Student: The target is a barstar (barnase inhibitor) domain-containing protein from Nocardioides.

Target sequence: MSGLAPLLARRHPAGVYRWEAAYDVDQVASVVHAAHWSFHHVDGVAAATKRELLAALGVALEFPATYGQNLDALADLLDDLAGPTLLLWDEWGLLAREDERTFATLLQIFSERADDAVRPPFAVLLRGAGPEVVGLGLLD

Starting nanobody, numbered sequentially: EVKLVESGGGLVQPGGSLRLSCAASGSNIGFWPVGWYRQTPGKQRDLVADITALGSLNYGDSVKGRFTISRDNTKNTVYLQMNSLKPEDTAVYYCYGENWRGVDYWGQGTQVTVSS

Predicted starting complex, target first:
């Protein structure tokens, strides 16, 4: 799977990447779980607004019922993830085009969490069509 | 702690070129809004160029077509390529960035002097 194996083996840095592989979500989940990473999926079609995405992230990442569904709460709860975690965000371009400010903030939050070397690895794969984002690399 | 450090300033003749660098430490600034401002004594800081979080570029009217802003996220560094320099470009150039919580970071500045 297009660069996924090196990432899961920790031979490629964790981070936020575009991903163009066409494997179905169940196939991706099986590979990620076999590597002993947690796998979570957001379907961006149902998460095209700030409110919808924050709610979807809480469900996908299994945040506690006290999660306030805001960007500060998201950042804090990402720090509490217990092990290596991969988030697949399909159709990310819908939010990115609808609310560029929220999308830009999410990129910063996810990147800061991924760069935190004292915490377990955290990676986000953005799959599907979206706007050009300078500095957003392709996982291949 | 986040720190921005400029380099590449100096004395150059009119028509010459310089490349300014802004190296960041303490945080990854790859998706930050970042840019360059310049200031002459007694005046407000003026926008020279910036990059939005998603990579859109903006330039001050007086530098369009002559200056180019870019970033290299593998080096956590923002650049300003300055071509066709004029005496009016003489200023202290400051690197600037803003994190998602709205906290502003500025470098200490680098002097650019364009003179015969």
């Amino acid at each position: 799977m297009s660069g996924l194996a090196p990432l899961l083996a920790r031979r490629h840095p964790a981070g936020v990447y575009r991903w163009e592989a066409a494997y179905d979500v169940d196939q991706v989940a099986s590979v990620v779980h076999a590597a002993h990473w947690s796998f979570h999926h957001v379907d961006g079609v149902a998460a095209a607004t700030k409110r919808e995405l924050l709610a979807a992230l809480g469900v996908a990442l299994e945040f506690p019922a006290t999660y306030g569904q805001n960007l500060d709460a998201l950042a804090d709860l990402l720090d509490d993830l217990a092990g290596p975690t991969l988030l697949l965000w399909d159709e990310w371009g819908l939010l990115a085009r609808e609310d560029e400010r929220t999308f830009a903030t999410l990129l910063q939050i996810f990147s800061e969490r991924a760069d935190d070397a004292v915490r377990p690895p955290f990676a986000v794969l953005l799959r599907g069509a979206g706007p050009e984002v300078v500095g957003l690399g392709l996982l291949d | 702690e986040v720190k921005l450090v400029e380099s590449g300033g100096g004395l150059v003749q009119p028509g010459g070129s310089l490349r300014l660098s802004c190296a960041a430490s303490g945080s990854n600034i790859g998706f930050w809004p970042v840019g360059w401002y310049r200031q002459t004594p007694g005046k407000q800081r003026d926008l020279v160029a910036d990059i939005t979080a998603l990579g859109s570029l903006n330039y001050g009217d007086s530098v369009k077509g002559r200056f180019t802003i870019s970033r290299d996220n593998t080096k956590n560094t923002v650049y300003l390529q300055m071509n066709s320099l004029k005496p009016e470009d003489t200023a202290v150039y400051y690197c600037y960035g803003e994190n998602w919580r709205g906290v502003d970071y500025w470098g200490q500045g680098t002097q650019v002097t364009v003179s015969s």

All structures and binding effects here are predictions, not experimental findings.

Is the binder improved by tyrosine in place of its Trp100?

Tutor: It appears not; predicted binding worsens sharply. In CDR3, Trp100 lies against the target's helical residues Leu71, Asp72, Ala75, Thr105, Gln108 and Ile109, and hydrogen-bonds to Glu112. Tyrosine loses that bond and the contacts with Leu71 and Asp72, probably because one ring cannot span this surface.

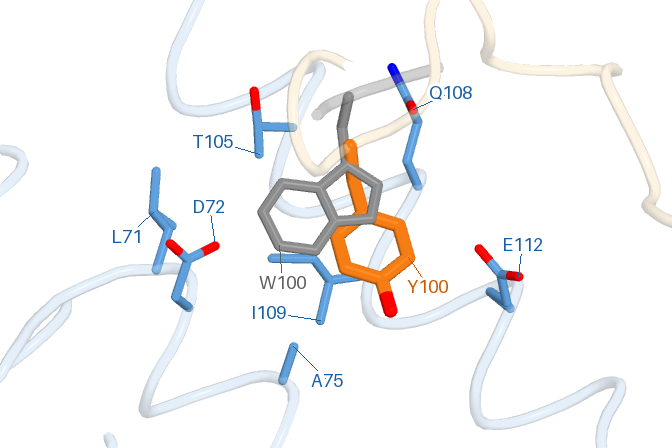
Tyrosine (orange) in place of Trp100 (gray), with target residues including Leu71, Asp72 and Glu112 in blue. Throughout, dashed lines are the polar contacts of just the one model drawn; the text goes by what most predictions agree on, which may be fewer bonds.

Student: With tyrosine in place of the binder's Arg101, does it attach better?

Tutor: No, it is predicted to attach far less well. This CDR3 arginine forms a salt bridge with the target's Asp72. Tyrosine still touches the aspartate but offers no complementary charge.

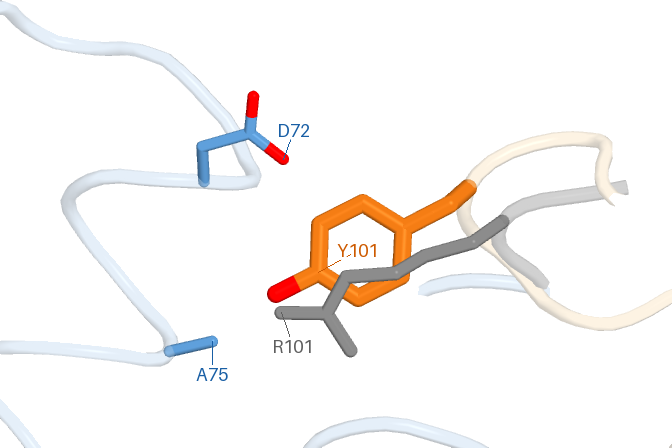
Tyrosine in place of binder Arg101, near target Asp72 and Ala75.

Student: How does a binder with tyrosine in place of Asn28 and arginine in place of Trp100 rank against the best design so far?

Tutor: Far below it in predicted binding. Originally, Asn28 in CDR1 hydrogen-bonds to the target's Asp115, and Trp100 packs broadly. The variant cannot be placed reliably, so its contacts are unknown, and neither mutation can be blamed alone.

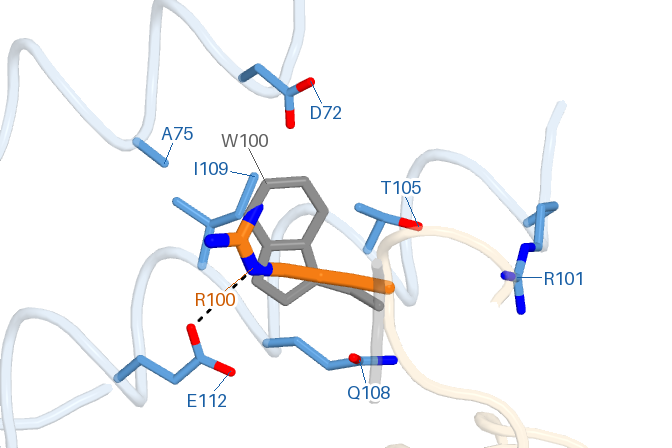
Arginine in place of Trp100, with target Asp72, Gln108 and Glu112.

Student: Does valine in place of Phe31 improve the binder?

Tutor: It appears not; modelled binding worsens. From CDR1, the ring reaches the target's helical Leu107 and Ser111 and its loop residues Val133, Gly135 and Leu136. Valine, apparently too short, touches only Leu107 and Gln108. The backbone hydrogen bond to Gln108 disappears, as does the salt bridge to Asp72.

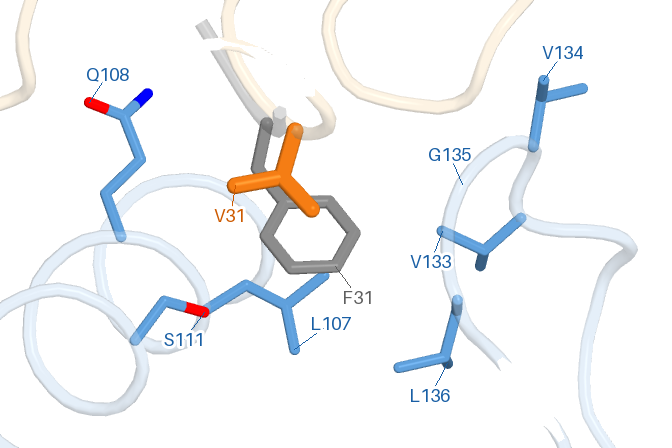
Valine in place of Phe31, near target Leu107, Gln108 and Leu136.

Student: Does the binder attach better with tryptophan in place of Phe31 and phenylalanine in place of Leu54?

Tutor: No, much weaker attachment is expected. Tryptophan gains a hydrogen bond to the target's Val134 backbone but loses Val133 and Gly135. Leu54, in CDR2, touches the target's Glu100, Phe103, Ala104 and Val133, whereas phenylalanine keeps only Glu100. Either larger side chain may fit poorly.

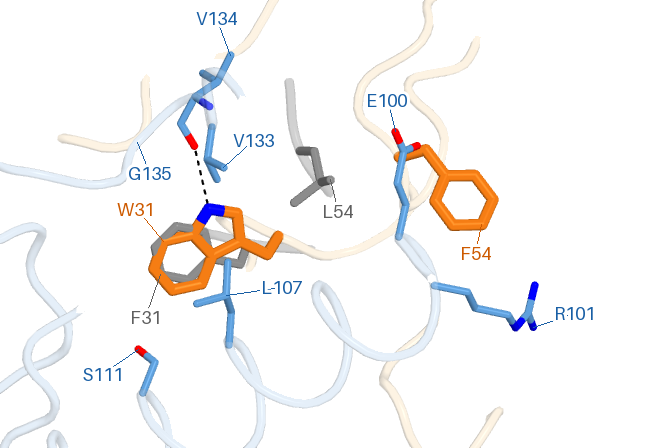
Tryptophan in place of Phe31 and phenylalanine in place of Leu54, near target Glu100, Leu107 and Val134.

Student: Where does the binder rank with phenylalanine in place of Trp100 and lysine in place of Arg101?

Tutor: Far below the best design so far, by prediction. Phenylalanine loses the target's Leu71, Asp72 and Ala75 and the bond to Glu112. Lysine, though positive, only grazes Asp72. New contacts, including a hydrogen bond from the binder's Trp32 to Glu112, evidently do not compensate.

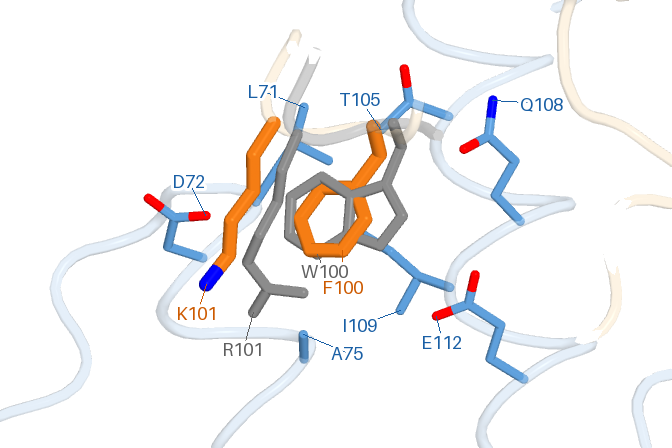
Phenylalanine in place of Trp100 and lysine in place of binder Arg101, near target Asp72 and Glu112.

Student: Is the binder improved by isoleucine in place of Phe31?

Tutor: It appears not; computed binding falls steeply. Like valine, isoleucine meets only the target's Leu107 and Gln108, and the Asp72 salt bridge breaks. Hydrophobicity alone seems insufficient, though the contacts do not explain why isoleucine costs more.

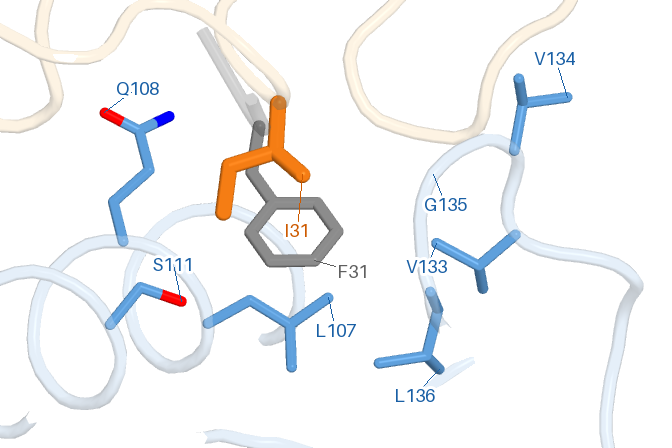
Isoleucine in place of Phe31, near target Leu107, Gln108 and Val133.

Student: With glutamate in place of Leu54, does the binder attach better?

Tutor: No, it is predicted to attach less well. Glutamate forms a salt bridge with the target's Arg101 but gives up Phe103, Ala104 and Val133, while the binder's own Arg101 loses its bridge to Asp72. Those losses probably outweigh the gains.

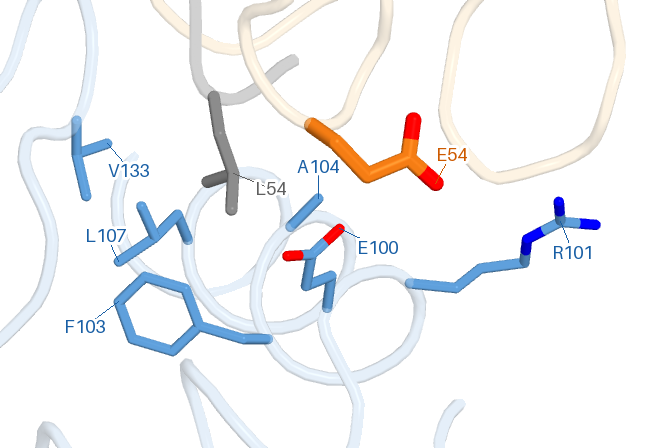
Glutamate in place of Leu54, near target Glu100, Arg101 and Phe103.

Student: How does the binder rank with tyrosine in place of Phe31 and phenylalanine in place of Gly55?

Tutor: About level in predicted binding, so the starting design stays. Tyrosine keeps the old ring's contacts and hydrogen-bonds to the target's Gly135 backbone. In CDR2, Gly55 only brushes the target's Val134, whereas phenylalanine covers Phe103, Ala104, Leu107 and Val133. However, the binder's Leu54 lets go of Phe103 and Val133, so some packing merely changes hands.

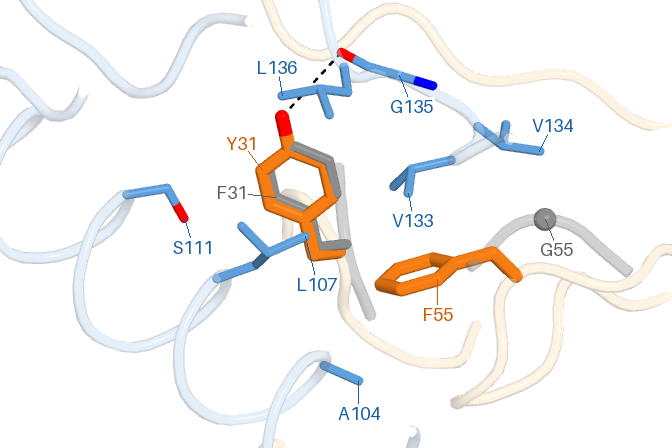
Tyrosine in place of Phe31 and phenylalanine in place of Gly55, near target Leu107, Val133 and Gly135.

Student: Is the binder improved by histidine in place of Trp32 and phenylalanine in place of Gly55?

Tutor: It appears so; predicted binding improves, making this the best design so far. Histidine, in CDR1, keeps tryptophan's contact with the target's Gln108 and adds a hydrogen bond to Glu112. Phe55 covers the same hydrophobic patch as in the previous round, plus Val134, which the binder's Ile51 now touches too. Neither mutation appears alone, so the credit belongs to the pair.

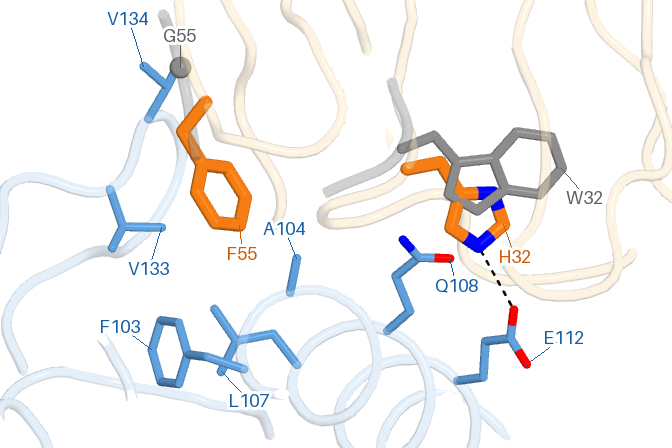
Histidine in place of Trp32 and phenylalanine in place of Gly55, near target Phe103, Glu112 and Val134.

Student: Does that new binder attach better with isoleucine in place of Leu54?

Tutor: No, modelled attachment weakens. Leu54 now touches only the target's Glu100. Isoleucine reaches Phe103, Ala104 and Val133 and makes a backbone hydrogen bond with Val134, but the binder's Phe55 shifts off Ala104 and Leu107. The neighbours seem to compete for one patch.

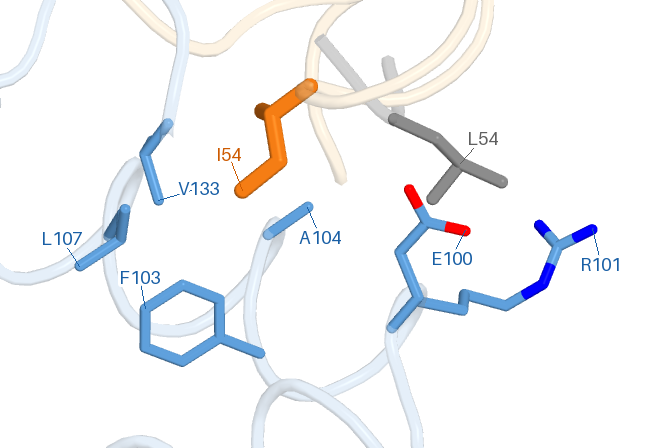
Isoleucine in place of Leu54, near target Phe103, Ala104 and Val133.

Student: Where does arginine in place of the binder's Leu54 rank?

Tutor: Below the best design so far, by prediction. Contact with the target's Glu100 becomes a salt bridge, but the target's Arg101 sits close and may repel the new charge. The binder's framework Arg71 also loses the target's Val134 and Gly135.

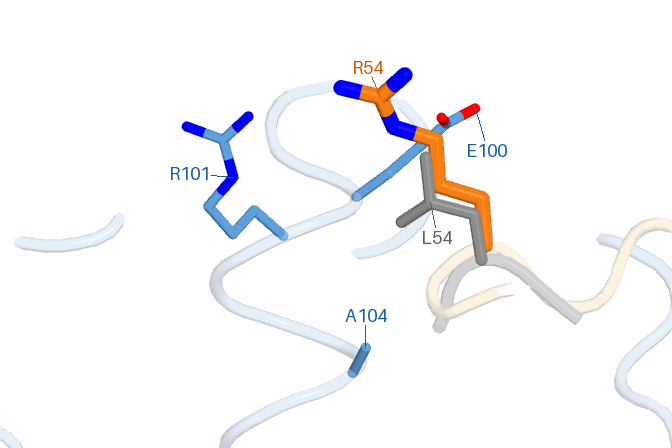
Arginine in place of Leu54, near target Glu100, Arg101 and Ala104.

Student: Does alanine in place of Gly30 improve the binder?

Tutor: It appears so; computed binding improves, and this mutation is carried forward with His32 and Phe55. Both glycine and alanine only skim the target's Gln108 and Ser111, so contacts do not explain the gain. Alanine might steady CDR1 by restricting its backbone.

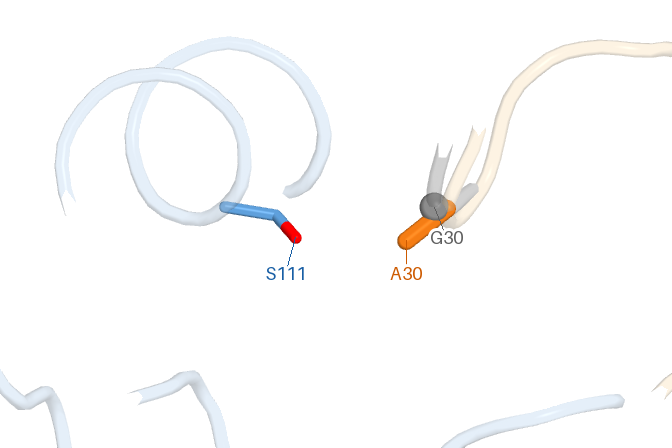
Alanine in place of Gly30, near target Ser111.

Student: Does this binder attach better with valine in place of Ile51 and valine in place of Leu54?

Tutor: No, it is expected to attach less well. Position 51 in CDR2 keeps touching the target's Val134. Val54 leaves the target's Glu100 for Phe103, Ala104 and Val133, and Phe55 again loses Ala104 and Leu107. That echoes isoleucine, another beta-branched residue, although either mutation could contribute.

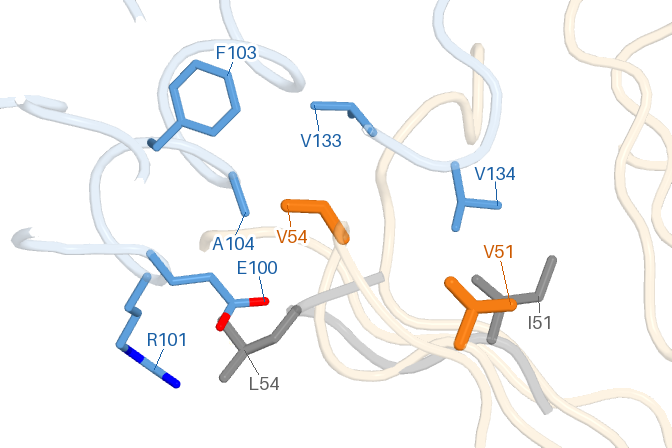
Valines in place of Ile51 and Leu54, near target Phe103, Val133 and Val134.

Student: How does tryptophan in place of the binder's Phe55 rank?

Tutor: Below the best design so far in predicted binding. Tryptophan keeps most of the patch but loses the target's Val134, as do the binder's Ile51 and Arg71. The bulkier ring may push that loop away. A new salt bridge from the binder's Arg101 to the target's Asp76 does not rescue it.

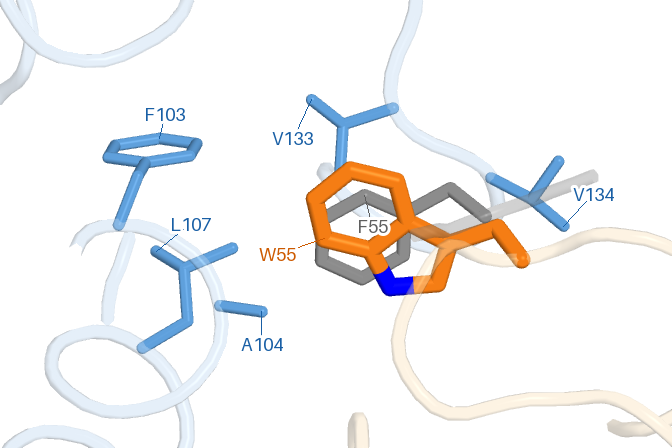
Tryptophan in place of Phe55, near target Phe103, Leu107 and Val134.

Student: Is the binder improved by tryptophan in place of Leu54?

Tutor: It appears not; predicted binding worsens greatly. Tryptophan keeps the target's Glu100 and adds Phe103, Ala104 and Val133, so the contacts do not explain the drop. Crowding is one possibility.

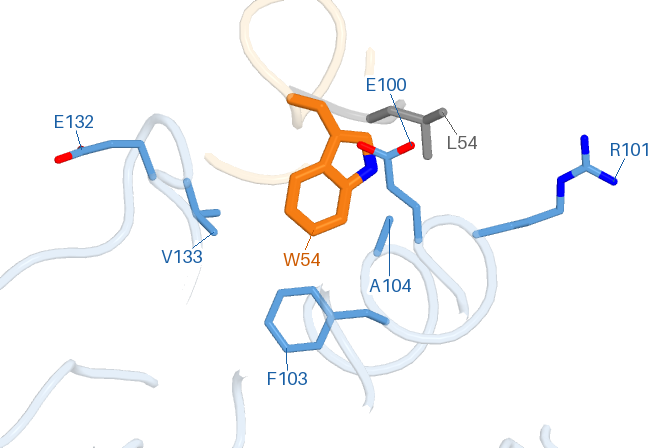
Tryptophan in place of Leu54, near target Glu100, Phe103 and Val133.

Student: With alanine in place of His32 and valine in place of Phe55, does the binder attach better?

Tutor: No, modelled attachment is far weaker. Alanine loses the hydrogen bond to the target's Glu112 and scarcely reaches Gln108. Valine leaves the hydrophobic patch for Glu132, and the binder's Leu54 only partly fills in. Both losses plausibly matter.

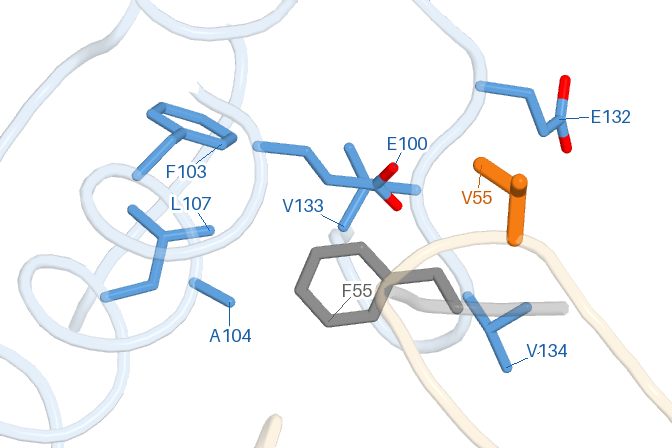
Valine in place of Phe55, near target Phe103, Leu107 and Glu132.

Student: Which design is best overall?

Tutor: The one with alanine in place of Gly30, histidine in place of Trp32 and phenylalanine in place of Gly55. It is predicted to bind better than the start, with a confidently modelled interface.

Its sequence: EVKLVESGGGLVQPGGSLRLSCAASGSNIAFHPVGWYRQTPGKQRDLVADITALFSLNYGDSVKGRFTISRDNTKNTVYLQMNSLKPEDTAVYYCYGENWRGVDYWGQGTQVTVSS

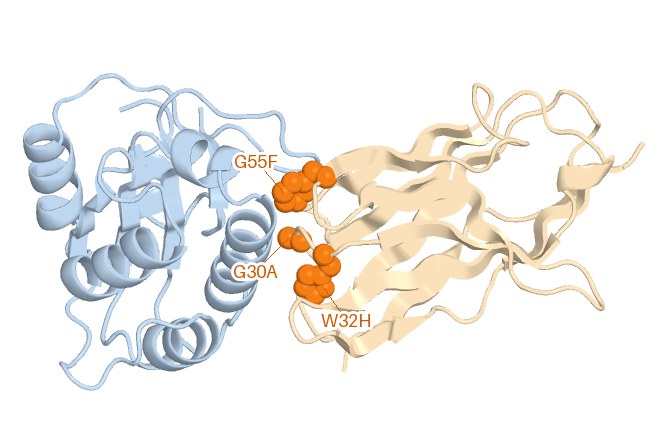
The final complex, with the target pale blue, the binder pale orange and the mutated side chains as orange spheres.

Student: What does this target want from a binder?

Tutor: In CDR3, the predictions favor tryptophan at 100, spanning the target's helical surface and bonding to Glu112, and arginine at 101, pairing with Asp72. In CDR1, they favor a phenylalanine-sized ring at 31 to bridge the target's helix and loop, and alanine at 30. They also favor a hydrogen-bonding histidine at 32 together with phenylalanine at 55, which covers the hydrophobic patch around the target's Phe103 and Val133.

They argue against shrinking binder residues 31 or 100, enlarging Phe55, or giving up the Asp72 salt bridge. At binder position 54 they favor leucine: every design with a charged, beta-branched or aromatic replacement fares worse, even when that residue gains contacts.